# Fitting a nanobody to an SHSP domain

How do you grip a surface where charged and greasy side chains lie side by side? Our site, on an SHSP domain-containing protein from Candidatus Lokiarchaeota, mixes arginines with aromatic rings, aliphatic groups and exposed backbone. A binder that strips water from the polar groups has to offer them something in return. Every structure and binding outcome here comes from computation, not experiment.

Here is the target: MSTVEKEKEMVEKKEEVAESKKSEEEIKYRIRPTRYLNYDCIENKWEMEFHLPGVPKENVKFKILNDAYSLEAKRDQALYHSSEYLPFEIDTDSVKAEYNNGLLYVSGKIKDPMADAVEIKLN

And here is the starting nanobody: QVQLQESGGGLVQAGGSLRLSCAASGSISDFIAGGWYRQAPGKQRELVAAIFSDGNTEYANSVKGRFTISRDNAANTVYLQMNSLKPEDTAVYYCNVIYEDSSYWGDPYWGQGTQVTVSS

Backbone model:
């Protein structure tokens, strides 16, 4: 195989891979998923659900921090995105997530608000 | 901004058919997607069917072959044709539509729900 034929073959493979990646990563729609949030500061419990029609489980990425979450979910040409701060801190070890039929259900406990409390001296 | 009017629910015997309609009005923009969810007593809400602006559709496995989602662009209406209904299809059905806002993000709108009851 001549050097020219090798270079042409490599260019064709590069173009095929690039077109495949662009096709898989091409986003035509950016959607704010419907979210429901319920929490109870007396029982220190919270739950959320997100509606992600048509998104396969392996394409759902859900991350949490102490008082925030980030959701990205991709289906074909649609990207669902939601990132918000919560009105409470999350006990991150307590978090459970289930995904069924385009519904992401997440639940957990609220971190004890007094866990890091410091008593203030009165004068 | 967008108001949804759901209709077509009711009581039907097993094996029967119903057609749900979800008509959008108000400040209508570019349609991105529409769909139907349902919730039976004591169960979580589940996706039934979805339709995207390019015509692609998706169905829950439990309704494939029996239900058909469609859209009339001129009427801003999403339909769910439900055939061969089973008692297991009994639920409140919620319409969801997604329209593009001025920042080019899709914003979802929900109907109030319509009861479908399938008697054996």
């Amino acid at each position: 195989m001549s050097t020219v034929e090798k270079e042409k073959e490599m260019v064709e493979k590069k173009e095929e891979v690039a077109e495949s990646k662009k096709s898989e990563e091409e986003i035509k729609y950016r959607i704010r998923p419907t979210r429901y949030l319920n929490y109870d500061c007396i029982e220190n419990k919270w739950e959320m659900e997100f509606h992600l029609p048509g998104v396969p489980k392996e394409n759902v990425k859900f991350k949490i921090l102490n008082d925030a979450y980030s959701l990205e979910a991709k289906r074909d040409q649609a990207l669902y995105h939601s990132s918000e701060y919560l009105p409470f801190e999350i006990d991150t070890d307590s978090v459970k997530a289930e995904y069924n039929n385009g519904l992401l259900y997440v639940s957990g406990k609220i971190k004890d608000p007094m866990a890091d409390a410091v008593e203030i001296k009165l004068n | 901004q967008v108001q949804l009017q759901e209709s077509g629910g009711g009581l039907v015997q097993a094996g029967g058919s119903l057609r749900l309609s979800c008509a959008a009005s108000g400040s209508i923009s570019d349609f991105i997607a529409g769909g139907w969810y349902r919730q039976a007593p004591g169960k979580q809400r589940e996706l039934v069917a979805a339709i995207f602006s390019d015509g692609n559709t998706e169905y829950a496995n439990s309704v494939k072959g029996r239900f058909t989602i469609s859209r009339d662009n001129a009427a801003n209406t999403v339909y769910l044709q439900m055939n061969s209904l089973k008692p297991e299809d009994t639920a409140v059905y919620y319409c969801n539509v997604i329209y593009e806002d001025s920042s080019y993000w899709g914003d979802p709108y929900w109907g109030q729900g319509t009861q479908v009851t399938v008697s054996s």

We compare each variant with the template, meaning the best design so far, and every mutation is in the binder.

## CDR3 beside the target's R32

We begin with D107→A, at an aspartate that forms a salt bridge with the target's R32. Owing to this mutation, the complex is predicted to weaken. The variant cannot be placed reliably on the target, perhaps because alanine offers nothing polar to the arginine or the surrounding water.

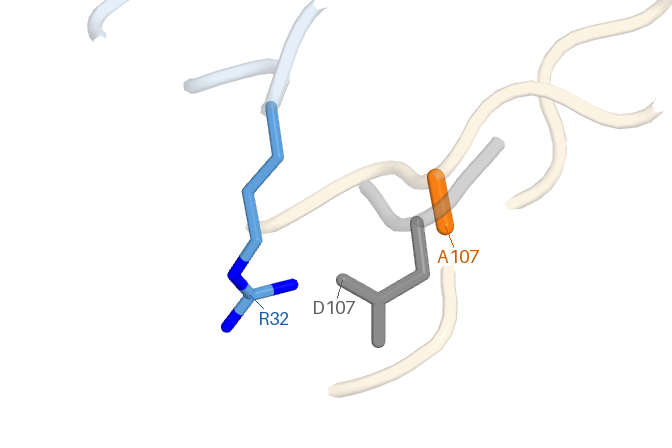
D107→A beside the target's R32, with the old side chain in gray, the new one in orange and the target in blue. These views use one predicted model apiece and draw its polar contacts as dashes; the text goes by what most predictions agree on, which may be fewer bonds.

Now take W105→H with G106→W. The original tryptophan lies against the target's R30, I31, R32 and H81, while the glycine makes backbone hydrogen bonds with R30 and R32. With both introduced, predicted affinity falls sharply, and no dependable binding mode emerges. A smaller ring and a crowded backbone could each be responsible.

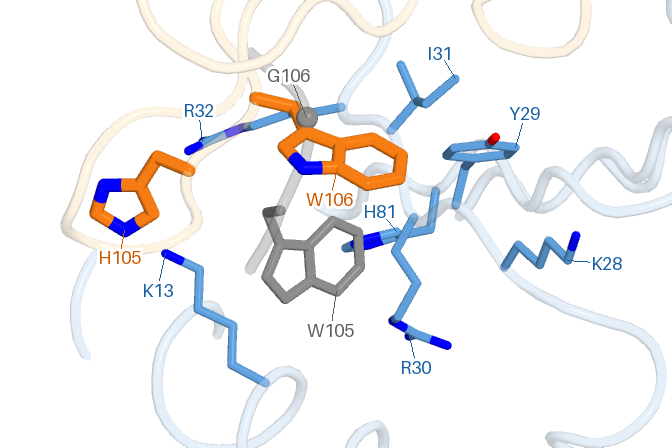
W105→H and G106→W, with target residues including R30, I31, R32 and H81.

Back at the aspartate that pairs with the target's R32, consider D107→S. The likely effect is stronger binding in the model, so this becomes our template. Serine only grazes R32, which suggests that this salt bridge is dispensable. Since alanine fares worse, a small polar group may suit the spot, although the contacts don't show why.

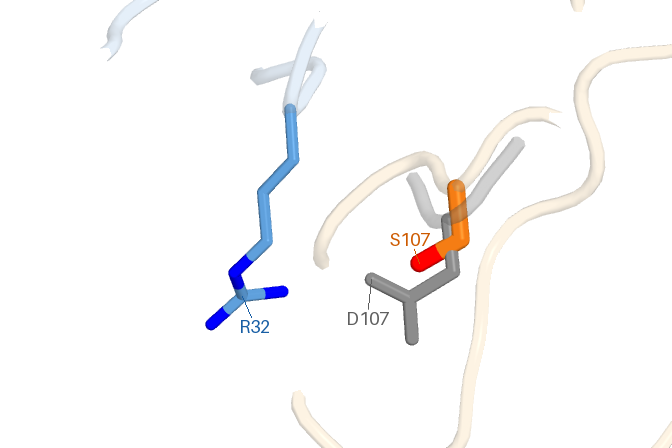
D107→S beside the target's R32.

Next door, P108→Q replaces a proline resting on the target's T34. The computed verdict on binding is much worse. The variant finds no clear placement, and we can infer that proline's rigid ring may help hold CDR3 in shape.

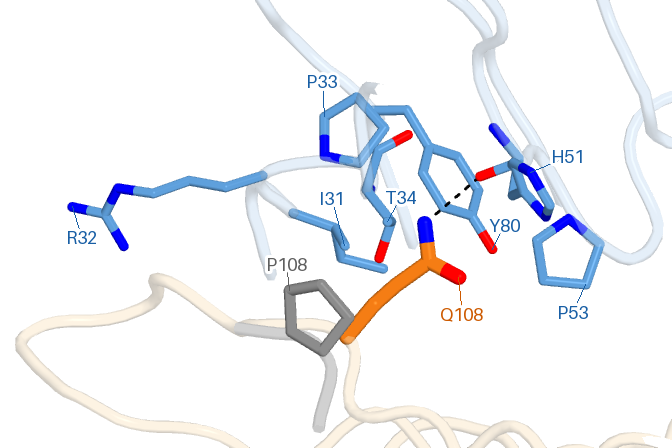
P108→Q, with target residues including R32, P33, T34 and H51.

D101 also forms a salt bridge with the target's R32, so what about D101→L? As long as it is included, the binder is expected to fall far behind the template. Its position on the target becomes uncertain, plausibly because leucine has roughly aspartate's shape but cannot answer the arginine's charge.

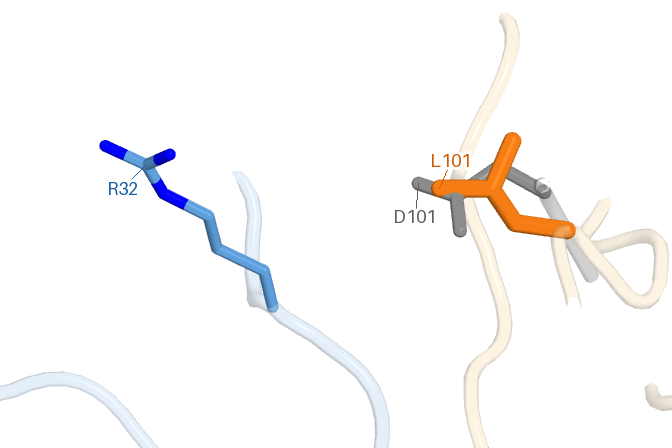
D101→L beside the target's R32.

## CDR1, CDR2 and the middle of CDR3

Here D30→E comes with E58→T. D30, in CDR1, has no steady partner, and E58, in CDR2, only brushes the target's G54 and R75. The predicted call is better, and both mutations enter the template.

E30 now lies against the target's Y29 and hydrogen-bonds to it, while T58 just reaches the target's N101. Hydrogen bonds also appear from the binder's R45 and S103 to the target's Y36 and R32, respectively. Glutamate's extra reach is a tempting explanation, but we cannot credit either mutation alone.

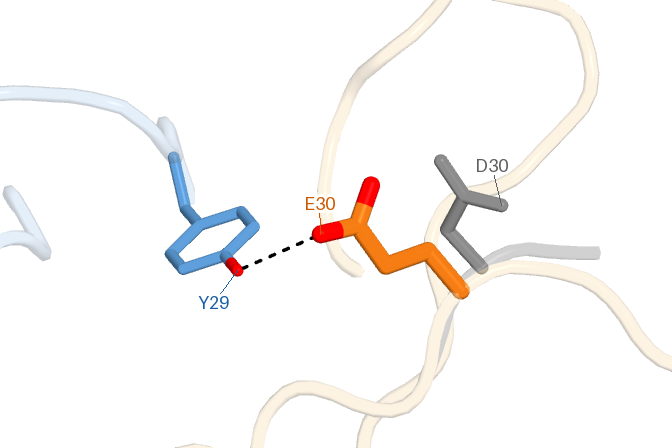
D30→E beside the target's Y29.

In CDR3, S103→G changes the serine that now bonds to the target's R32. Owing to this mutation, the modelled complex weakens greatly. Glycine keeps no lasting contact, and the bond from the binder's R45 to the target's Y36 goes too. Losing the hydroxyl and loosening the loop probably both contribute.

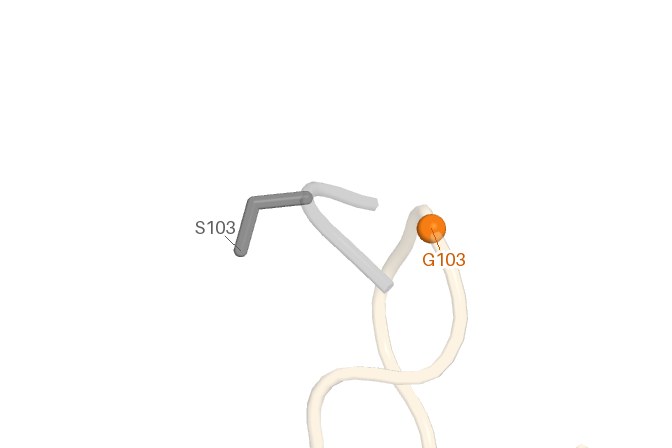
S103→G, with the old binder laid onto the new pose and no target residue near enough to draw.

Now pair F52→L with Y104→R. F52, in CDR2, covers the target's P53, G54 and R75, while Y104, in CDR3, skims its R30. With these introduced, computed affinity drops steeply. L52 meets the target's R75 and D76 but leaves P53 and G54, and R104 has no stable partner. The binder's S107 gains a hydrogen bond to the target's R32, but its E30 lets go of the target's Y29. The missing ring at 52 may matter, though the pair doesn't isolate it.

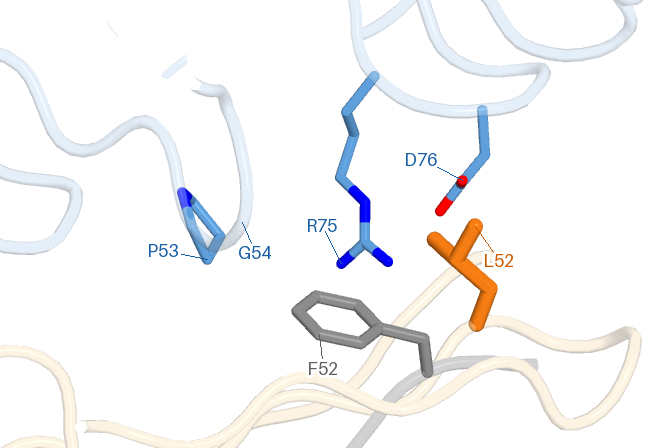
F52→L among the target's P53, G54, R75 and D76.

Y104→D puts an acid in place of that tyrosine at the fringe of the target's R30. The expected effect is neither stronger nor weaker binding, so the template keeps tyrosine. Aspartate makes the same glancing contact, with no salt bridge, suggesting that this side chain contributes little.

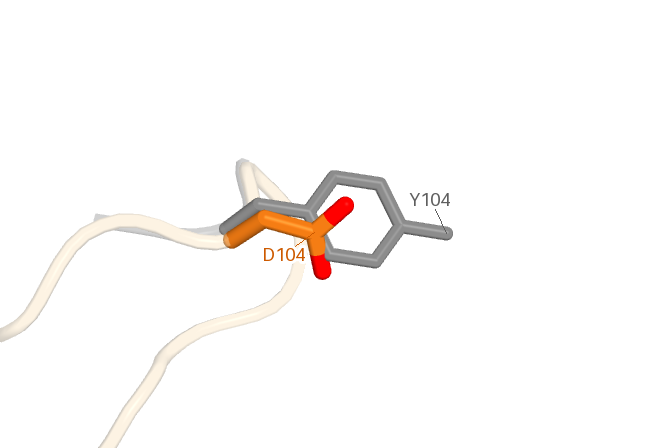
Y104→D, with the old binder laid onto the new pose and no target residue near enough to draw.

## Around the target's P53 and R32

F52→I changes only the ring lying over the target's P53, G54 and R75. The verdict is that predicted binding worsens greatly. No trustworthy arrangement results, and a likely reason is that branched isoleucine, though hydrophobic, cannot supply a flat aromatic face.

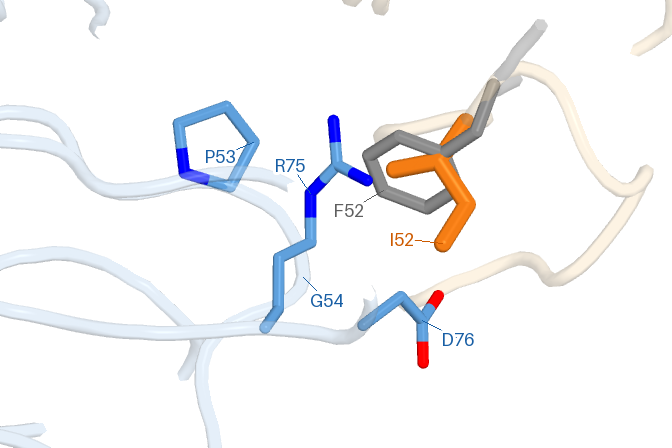
F52→I among the target's P53, G54, R75 and D76.

F52→K offers the same patch a flexible, positive side chain. As long as lysine is there, the binder is predicted to trail the template badly. We get no reliable geometry. Although the target's acidic D76 is nearby, lysine lacks the ring's surface and may be repelled by the target's R75.

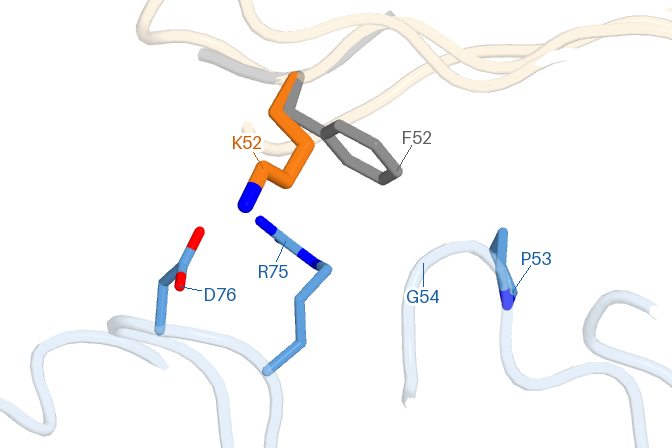
F52→K laid onto the earlier design's pose, with the target's P53, G54, R75 and D76.

D101→I returns us to the salt bridge with the target's R32. The computed call is far worse. As with leucine, the binder has no convincing placement, which again points to the cost of removing the arginine's charged partner.

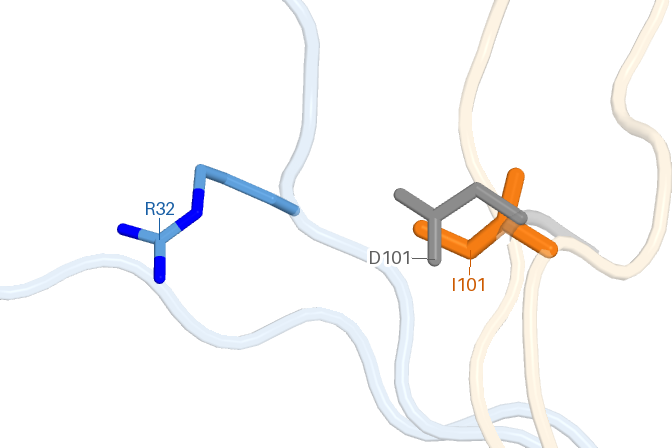
D101→I beside the target's R32.

Next, D101→E lengthens that partner, while D54→G removes a CDR2 aspartate close to the like charge of the target's D76. Owing to this pair, the complex is expected to weaken markedly.

E101 keeps the salt bridge, G54 makes no steady contact, and the binder's Y104 gains a backbone hydrogen bond with the target's R30. But the binder's I32, S103 and W105 lose their respective contacts with the target's I31, R32 and H81. The longer acid may displace CDR3, or glycine may loosen CDR2; we cannot tell which.

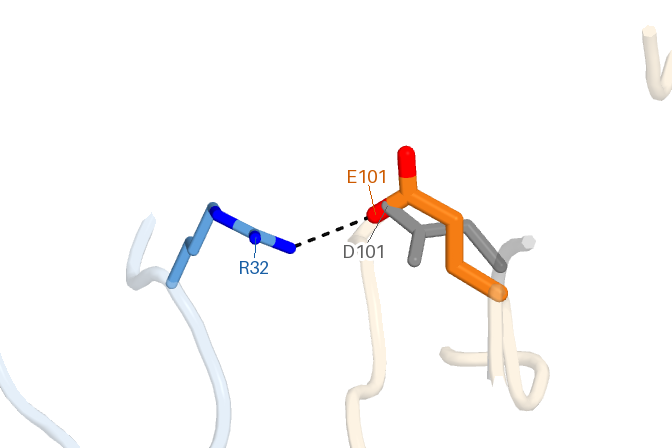
D101→E beside the target's R32.

P108→T revisits the proline against the target's T34. The likely effect, as computed, is much weaker binding. Like glutamine, threonine leaves the complex poorly defined, consistent with a need for proline's backbone constraint.

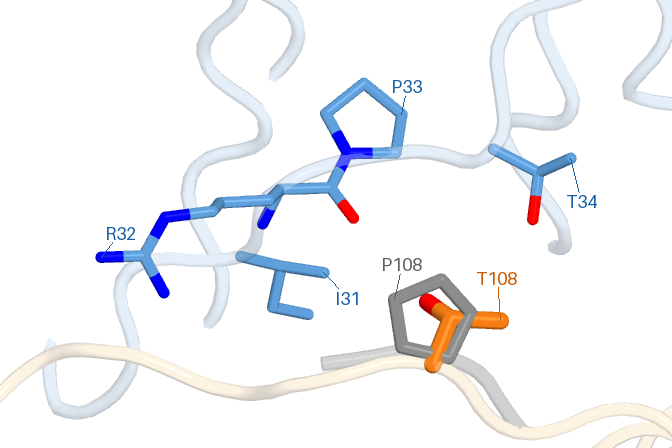
P108→T laid onto the earlier design's pose, with the target's I31, R32, P33 and T34.

## The target's Y29, I31 and R75

Consider F52→Y with S53→Y. F52 sits on the target's P53, G54 and R75, and S53 lightly contacts its Y29. The modelled verdict is that binding worsens.

Y52 keeps the old contacts and adds a hydrogen bond to the backbone of the target's G54. Y53 leans on the target's Y29 and bonds to the backbone of its Q77. These added contacts don't explain the loss.

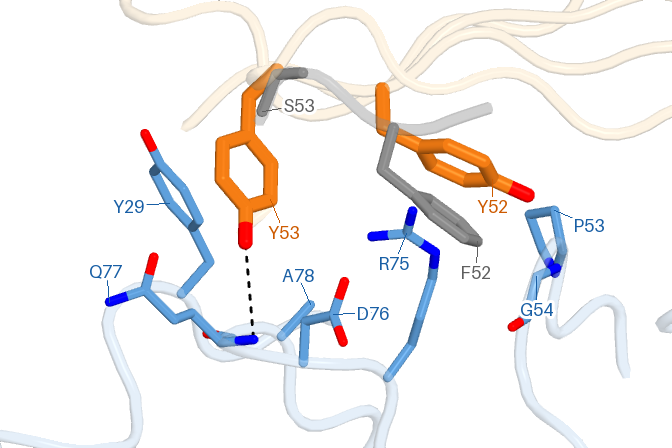
F52→Y and S53→Y, with target residues including Y29, P53, G54, R75 and Q77.

In CDR3, I98→D replaces an isoleucine nestled against the target's I31. As long as it is included, we expect binding far below the template's. No well-defined complex forms, probably because burying a charge against a hydrocarbon side chain is costly.

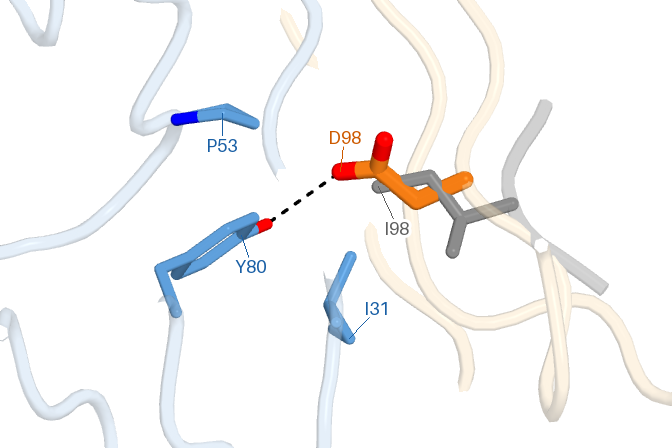
I98→D near the target's I31, P53 and Y80.

Now take S53→Y alone, at the serine that just reaches the target's Y29. The predicted call is better, and this becomes the template. Y53 again rests on Y29 and bonds to the backbone of the target's Q77, while the binder's D54 gains a salt bridge with the target's R75. Tyrosine seems to span a gap that serine cannot. We can also infer that F52→Y is the liability in the earlier pair, at least alongside Y53.

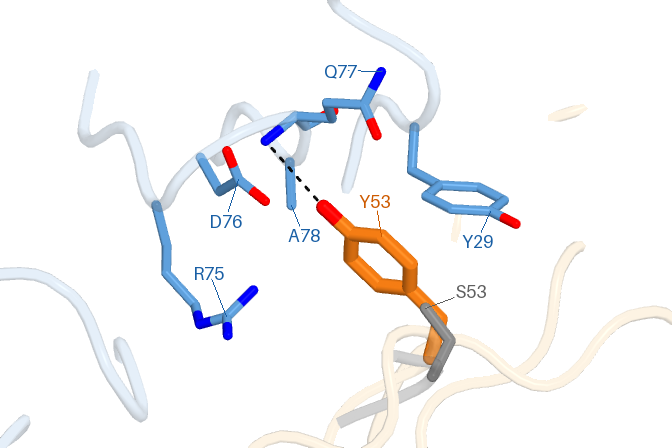
S53→Y among the target's Y29, R75, D76, Q77 and A78.

On this template, F52→Q swaps the ring over the target's P53, G54 and R75 for an amide. Owing to that mutation, the predicted complex weakens considerably. Q52 hydrogen-bonds to the backbone of P53 and still meets R75, and the binder's I98 picks up the target's Y80. Apparently these do not make up for the ring's broad coverage.

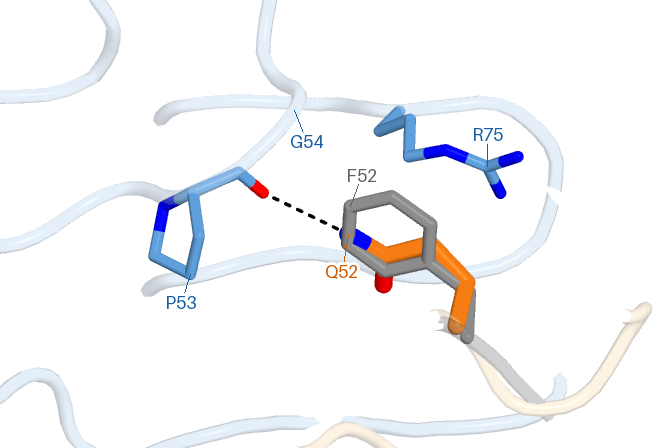
F52→Q beside the target's P53, G54 and R75.

## The whole interface

The best design carries D30→E, S53→Y, E58→T and D107→S. It is predicted to bind far better than the start, and its interface is modelled with confidence.

Here is its sequence: QVQLQESGGGLVQAGGSLRLSCAASGSISEFIAGGWYRQAPGKQRELVAAIFYDGNTTYANSVKGRFTISRDNAANTVYLQMNSLKPEDTAVYYCNVIYEDSSYWGSPYWGQGTQVTVSS

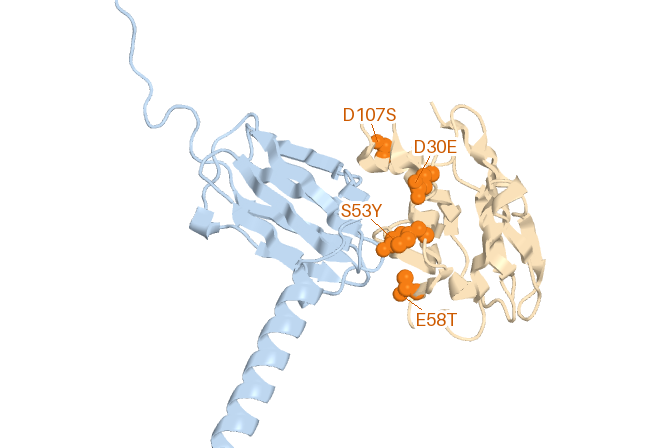
The final complex, with the target in pale blue, the binder in pale orange and side chains that differ from the start as orange spheres.

So what does this target want? Along its stretch from R30 to T34, the predictions favor a CDR3 with hydrophobic I98 against the target's I31, a short acid at 101 and a hydroxyl at 103 for its R32, and proline at 108 against its T34. They also favor keeping the binder's W105 and G106, tested only together, for broad contact and backbone pairing. Serine does best of the residues tried at binder position 107, while 104 accepts tyrosine or aspartate.

In CDR2, the predictions favor phenylalanine at 52 over the target's P53, G54 and R75, and tyrosine at 53 between its Y29 and Q77. The binder's E30 and T58 are supported as a pair. Its framework residues Y37, R45, L47 and W110 also touch the target, but remain untested.

The changes to avoid, by these predictions, are putting an acid at 98, making 101 hydrophobic, stripping the side chain from 103, and replacing F52 or P108. An extra hydrogen bond or salt bridge is no guarantee of better predicted binding, because its worth seems to depend on how the rest of the loop fits.